# Side-chain swaps in a minibinder against Sphingomonas OmpA

A helical lysine stands out in this binding site, offering a positive charge at its tip and a greasy stem for packing. It belongs to the target, the cell envelope biogenesis protein OmpA from Sphingomonas paeninsulae, and the binder is a 72-residue miniprotein. All structures and binding effects described here are inferred by computation, and none has been observed experimentally.

Target sequence (possibly a single domain): MRRRFPLFWVTLGAALLLAGCQTIQRPTSPWTQQQVATLRAQGFEETTRGWELSVSDKLLFGSSDSNIGPKEQSAIANIASALKSVGLLKLSAEGHADSTGNAAYNLTLSSKRAHVVADALIAGGIRSEDLSVVGLGTQAPVESNATATGRRENRRVVIIVGPQD

Starting binder: MIYFKEDEPFDGISRDLIEKVVREGRLAIPPEEEDGKTYKSYALEYEGRNYIAAAIEDKDGNILVLFIFEER

The predicted pose of the binder on its target:
Amino acid sequence: MRRRFPLFWVTLGAALLLAGCQTIQRPTSPWTQQQVATLRAQGFEETTRGWELSVSDKLLFGSSDSNIGPKEQSAIANIASALKSVGLLKLSAEGHADSTGNAAYNLTLSSKRAHVVADALIAGGIRSEDLSVVGLGTQAPVESNATATGRRENRRVVIIVGPQD
Amino acid sequence: MIYFKEDEPFDGISRDLIEKVVREGRLAIPPEEEDGKTYKSYALEYEGRNYIAAAIEDKDGNILVLFIFEER
């Protein structure tokens, strides 16, 4: 009797591998790999709300309280264009302030800051109706308001990309 | 008297419209008094657009407009 075990074992092993690959279902992400790559390239970080880009007021506004220069406007418009190019069309802009100064002023100022960023996102191709804009004043600090450095980081605008539907 | 913060572009919104927002607008948020000044935010819908103006009113009734923007 002649031995033919090597060929028989090789063919059986290949069939098992193919069957194993066909039975595994993975949970679907709400994000495509292209969307994730784009979000990371734009500097977004994954959070419980989706993806967030937090920009301190020193990077956006410089010495102004609420106005951005042409360079900053173009940078935000380019972010919006990149997100749009991968089907990320629904965004939020949240304004924040530190705990110093008048609370009513800070609430309105944070709203203005969010709207300035929103206008730049719209210039980059995001539709106004797909954009949620809010000022939160001092309600969501990310750093200690007891220090000057912490207060500067709490003065920020957050761009949020949530699940698109 | 209504006067305007120096070096603020006011988003290119006319002084006449800003004064209209301050004079005719509703309070958008509760005003807050601090150090003899009252912080106010005025809201007015004008020609299908919503405007928010932030201002300080002093004890003499003078109003310093700090900024204005269009609410989306």

That lysine is target K112, and it forms a salt bridge with binder D11. The binder's fifth strand lies along the same helix, with L66 on target Y105, F67 on Y105, T108, L109 and K112, and F69 on S111, K112 and H115. At one end of the site, binder E32, E34 and Y39 gather around target N102. At the other, binder R72 meets target H115, D119 and I122.

Each candidate carries one or more swaps and is compared with the template, the best design so far.

## F69→Y

F69→Y is inferior to the starting design by the score. The tyrosine keeps the ring's packing against target S111, K112 and H115, and its hydroxyl adds a hydrogen bond to S111. A polar group must shed water to enter an interface, and the new bond may not repay that cost. F69 stays.

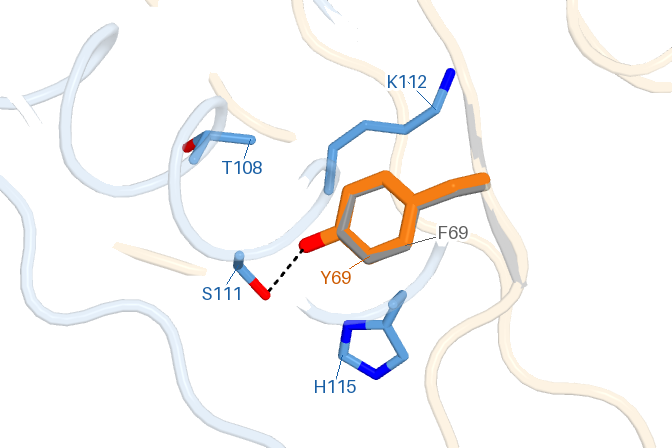
Binder F69→Y beside target S111, K112 and H115, with the old side chain in gray, the new one in orange and target residues in blue. Here and below, any dashes link polar atoms that lie close in one sampled model; the description keeps to bonds found in a majority of the models.

## S41→D + F67→K + E70→D

S41→D + F67→K + E70→D is computed to be strongly unfavorable, and the model can no longer place the binder reliably. In the template, S41 hydrogen-bonds to target T108, F67 lies between Y105 and K112, and E70 only grazes H115. Replacing a well-packed ring with a positive charge near K112 is a plausible cause, but the swaps cannot be judged separately. None is kept.

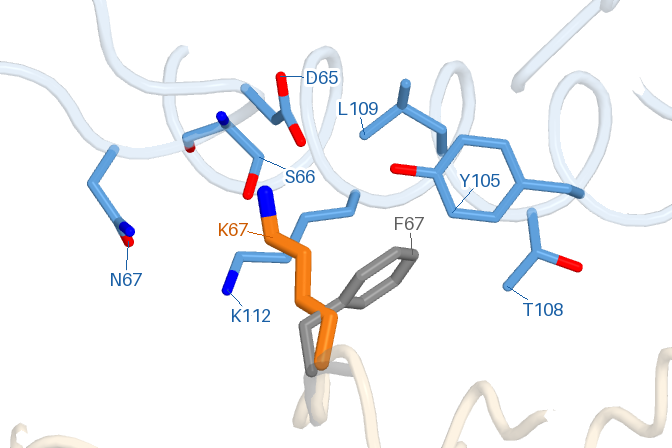
F67→K, laid onto the earlier design's pose, near target Y105, T108, L109 and K112.

## E71→A

With E71→A, the binder is more likely to bind, by the model. The glutamate, in the loop after the fifth strand, hardly reaches target H115, whereas the alanine packs against it. Binder A54 also gains contact with target T108. A small nonpolar side chain may let this end of the binder settle closer to the helix. This candidate becomes the template.

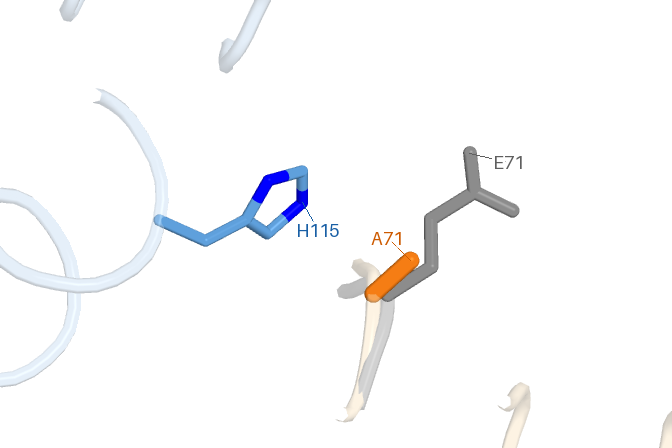
E71→A next to target H115.

## L66→M

L66→M is superior by the score. Both side chains pack on target Y105, and elsewhere binder E32 loses a hydrogen bond to the backbone of target A103, so the contacts alone do not explain the gain. Methionine is flexible and its sulfur interacts well with aromatic rings, which may give a closer fit to the tyrosine. M66 joins A71 in the template.

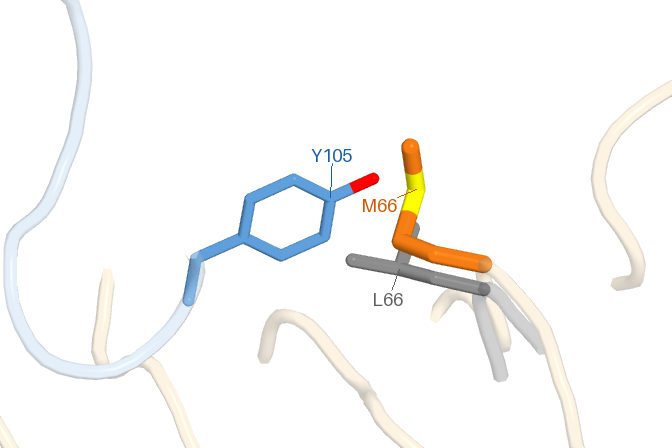
L66→M against target Y105.

## E8→K + F67→M + I68→V

The combination E8→K + F67→M + I68→V is much less likely to bind, by the model. In the current template, binder loop residue E8 forms a salt bridge with target K112; lysine reverses the charge and finds no stable partner. M67 touches the same residues as the phenylalanine, and position 68 remains marginal.

Nearby contacts shift too. Binder I29 and E32 pick up target A103, and S41 picks up A104, while the E32–A104 and E34–N102 hydrogen bonds and the Y39–Y105 packing disappear. No single swap can be blamed, and the template stands.

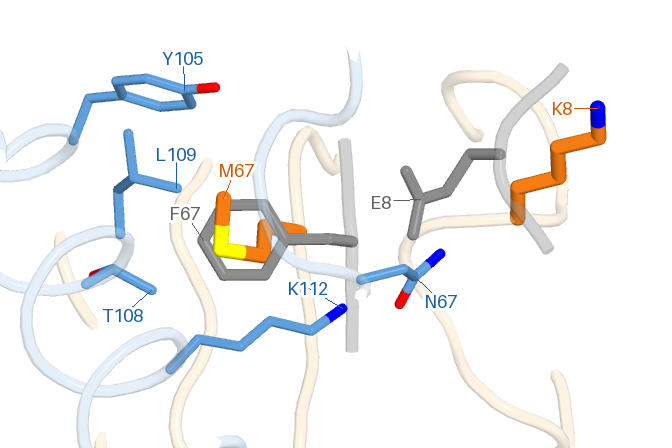
F67→M and E8→K near target N67, Y105, T108, L109 and K112.

## E34→Y

E34→Y is far inferior by the score. The glutamate, on the binder's second strand, hydrogen-bonds to target N102, while the tyrosine rests on G101 instead. Binder E32 regains its bond to the A103 backbone, without rescuing the candidate. This target loop seems to prefer a partner for its asparagine to a bulky ring, so E34 remains.

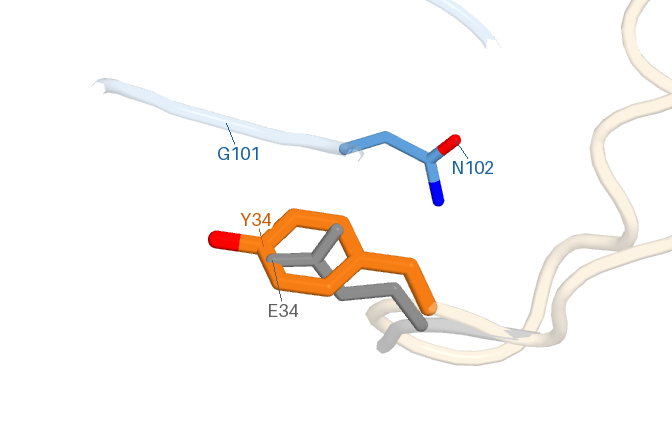
E34→Y beside target G101 and N102.

## E8→P + P30→M + E32→Q

The effect of E8→P + P30→M + E32→Q is computed to be unfavorable. Proline at binder position 8 gives up the salt bridge with target K112, and M30, like the proline it replaces, only skims A104. Q32 preserves the hydrogen bonds to N102 and the A104 backbone but no longer packs on N102. The lost charge pair may matter, though moving prolines can also reshape loops. All three swaps are dropped.

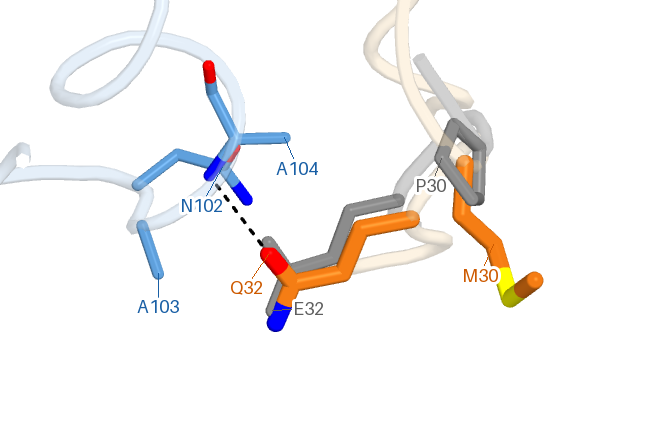
E32→Q and P30→M near target N102, A103 and A104.

## F67→D

F67→D makes the design far less likely to bind, by the model, and no dependable complex emerges. An acid near target K112 might seem attractive, but the phenylalanine also covers Y105, T108 and L109. Aspartate is short and strongly hydrated, so it probably cannot replace that broad nonpolar contact. The template keeps F67.

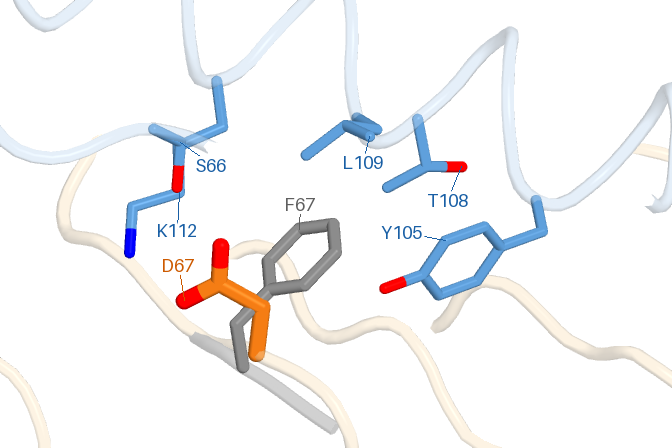
F67→D, laid onto the earlier design's pose, near target S66, Y105, T108, L109 and K112.

## F67→W

By the score, F67→W is greatly inferior, and the binder's position again becomes uncertain. Tryptophan is aromatic and largely nonpolar, so character alone is not enough here. Its double ring may be too large for the space that phenylalanine occupies between target Y105 and K112. The swap is discarded.

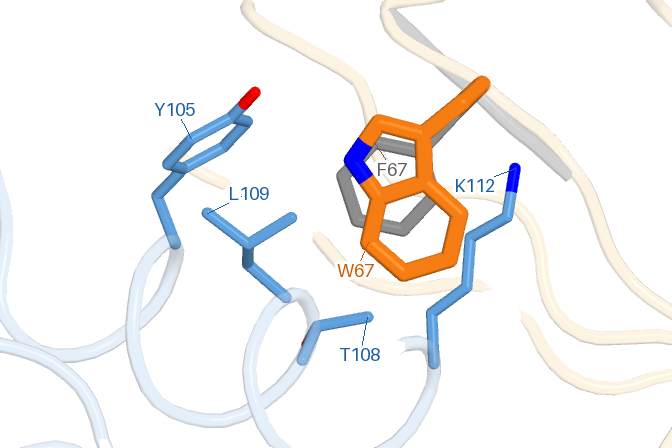
F67→W among target Y105, T108, L109 and K112.

## I68→V

I68→V is computed to be roughly neutral. Either residue makes only glancing contact with target K112, and binder E32 recovers its bond to the A103 backbone to no evident benefit. Side chains alternate faces along a strand, so position 68 probably points away from the surface that F67 and F69 engage.

The result suggests that the earlier large loss with E8→K + F67→M + I68→V owes more to the other two swaps. The template retains I68.

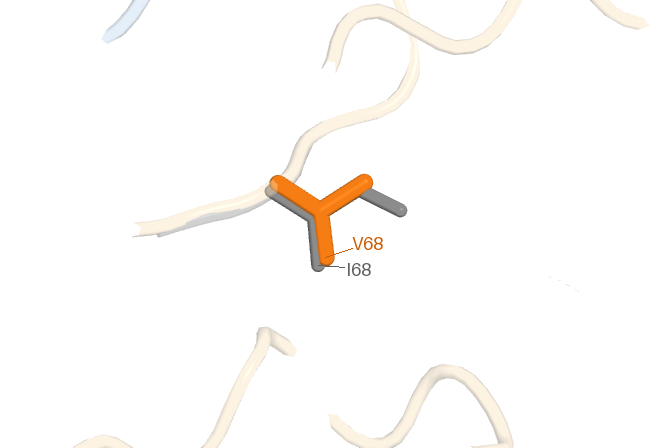
I68→V, with no target residue close enough to be drawn.

## E8→D

The E8→D candidate is less likely to bind, by the model. Aspartate keeps the negative charge but is one methylene shorter, and the salt bridge with target K112 is lost. Reach therefore appears to matter along with charge. Lysine and proline also lose this bridge, but here the swap is seen on its own. E8 is retained.

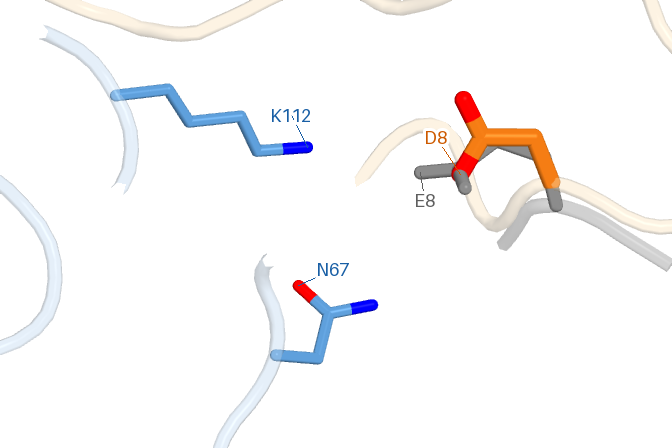
E8→D near target N67 and K112.

## F67→N

F67→N is computed to be highly unfavorable, leaving no trustworthy binding geometry. Asparagine is uncharged, so charge cannot be the whole problem at this position. Together with the aspartate and tryptophan results, this suggests that the patch formed by target Y105, T108, L109 and K112 needs a nonpolar group of about phenylalanine's size and shape. The template is unchanged.

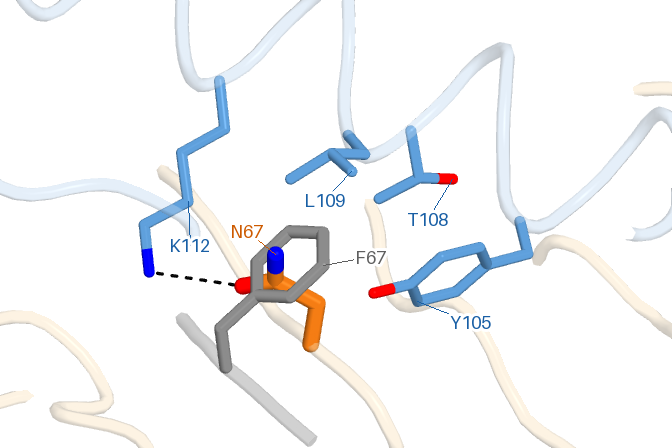
F67→N among target Y105, T108, L109 and K112.

## F69→Q

The score rates F69→Q as far inferior, and the model cannot settle on a docked arrangement. Glutamine replaces the ring that lies against target S111, K112 and H115 with a flexible polar chain. Tyrosine, which preserves the ring, costs less. The flat aromatic surface thus seems to be the main requirement, preferably without a polar tip, and F69 stays in place.

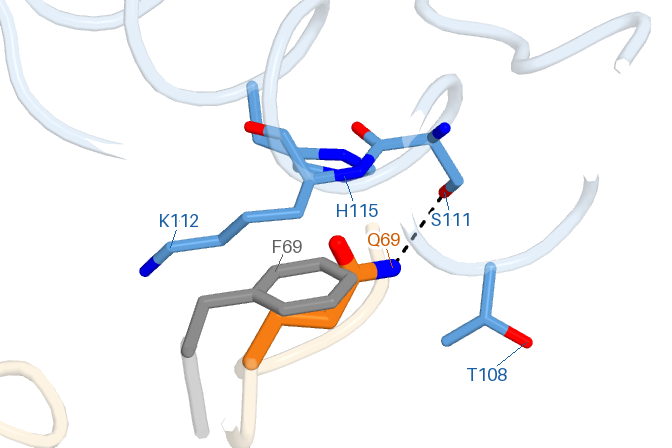
F69→Q near target S111, K112 and H115.

## M66→I

M66→I is unfavorable in the computation. Isoleucine still packs on target Y105, so the difference is not a missing partner. Methionine now ranks above both leucine and isoleucine, which hints that an unbranched, sulfur-containing chain adapts better to the tyrosine ring. M66 is kept.

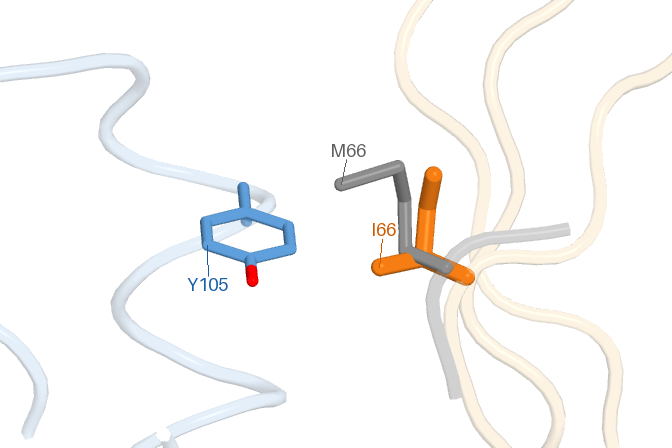
M66→I against target Y105.

## A54→S

A54→S leaves the design about as likely to bind, by the model. The alanine, on the binder's fourth strand, packs on target Y105 and T108 in the template, while serine only brushes them. That packing apparently contributes little, and either small residue is tolerated. With nothing gained, the template keeps A54.

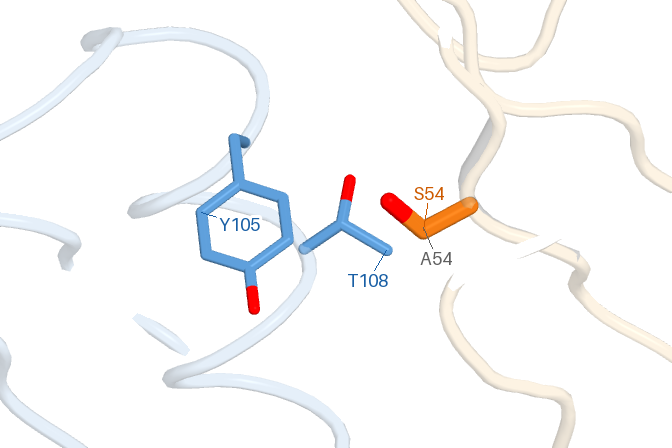
A54→S beside target Y105 and T108.

## E32→S + G48→N + R72→M

E32→S + G48→N + R72→M is superior by the score. S32 holds on to a hydrogen bond with target N102, but loses the packing there and the bond to the A104 backbone. Binder loop position 48 has no lasting contact with the target before or after.

M72 gives up the arginine's salt bridge with target D119. It retains the backbone hydrogen bond to H115 and the packing on H115 and I122, and extends to S128, L131 and V133. Covering this largely nonpolar patch is a plausible source of the gain, although no swap is tested alone. All three enter the template.

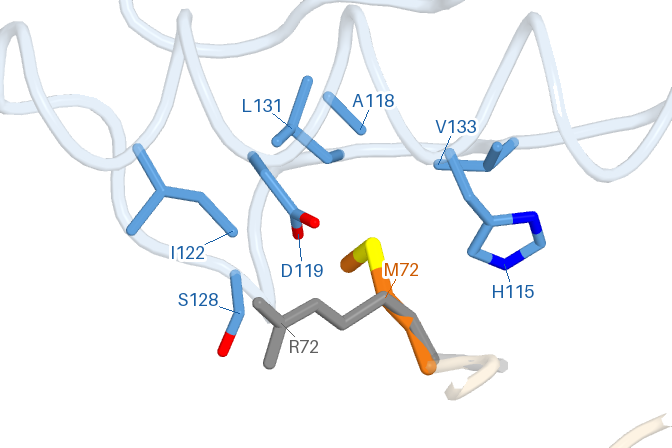
R72→M among target H115, D119, I122, S128, L131 and V133.

## The resulting design and what the target prefers

The best design overall carries E32→S + G48→N + L66→M + E71→A + R72→M. It is far superior to the start by the score, and its interface is predicted with confidence.

Final binder: MIYFKEDEPFDGISRDLIEKVVREGRLAIPPSEEDGKTYKSYALEYENRNYIAAAIEDKDGNILVMFIFEAM

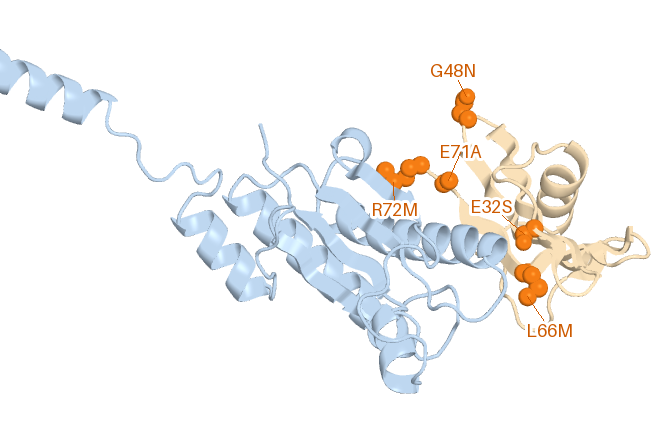
The whole final complex, with the target in pale blue, the binder in pale orange and the side chains that differ from the start as orange spheres.

The predictions favor a nonpolar strand laid along the target helix from Y105 to H115. Phenylalanines at binder positions 67 and 69 carry the core, with methionine at 66 against Y105. At the binder's C-terminus, they favor alanine at 71 against H115 and, less certainly, methionine at 72 reaching toward target I122, L131 and V133.

Around this core, they favor a long acidic side chain at binder position 8 for target K112, and glutamate at 34 to hydrogen-bond with N102. Binder K5, D11 and S41 also pair with target D65, K112 and T108, respectively, though none is varied alone. Positions 54 and 68 tolerate the conservative swaps tried.

The changes predicted to hurt are small polar residues or a larger ring at 67, added polarity at 69, branched chains in place of M66, a shorter acid at 8 and tyrosine at 34. On this modelled surface, an extra hydrogen bond is no guarantee of improvement, and side-chain shape and reach appear to count as much as chemical class.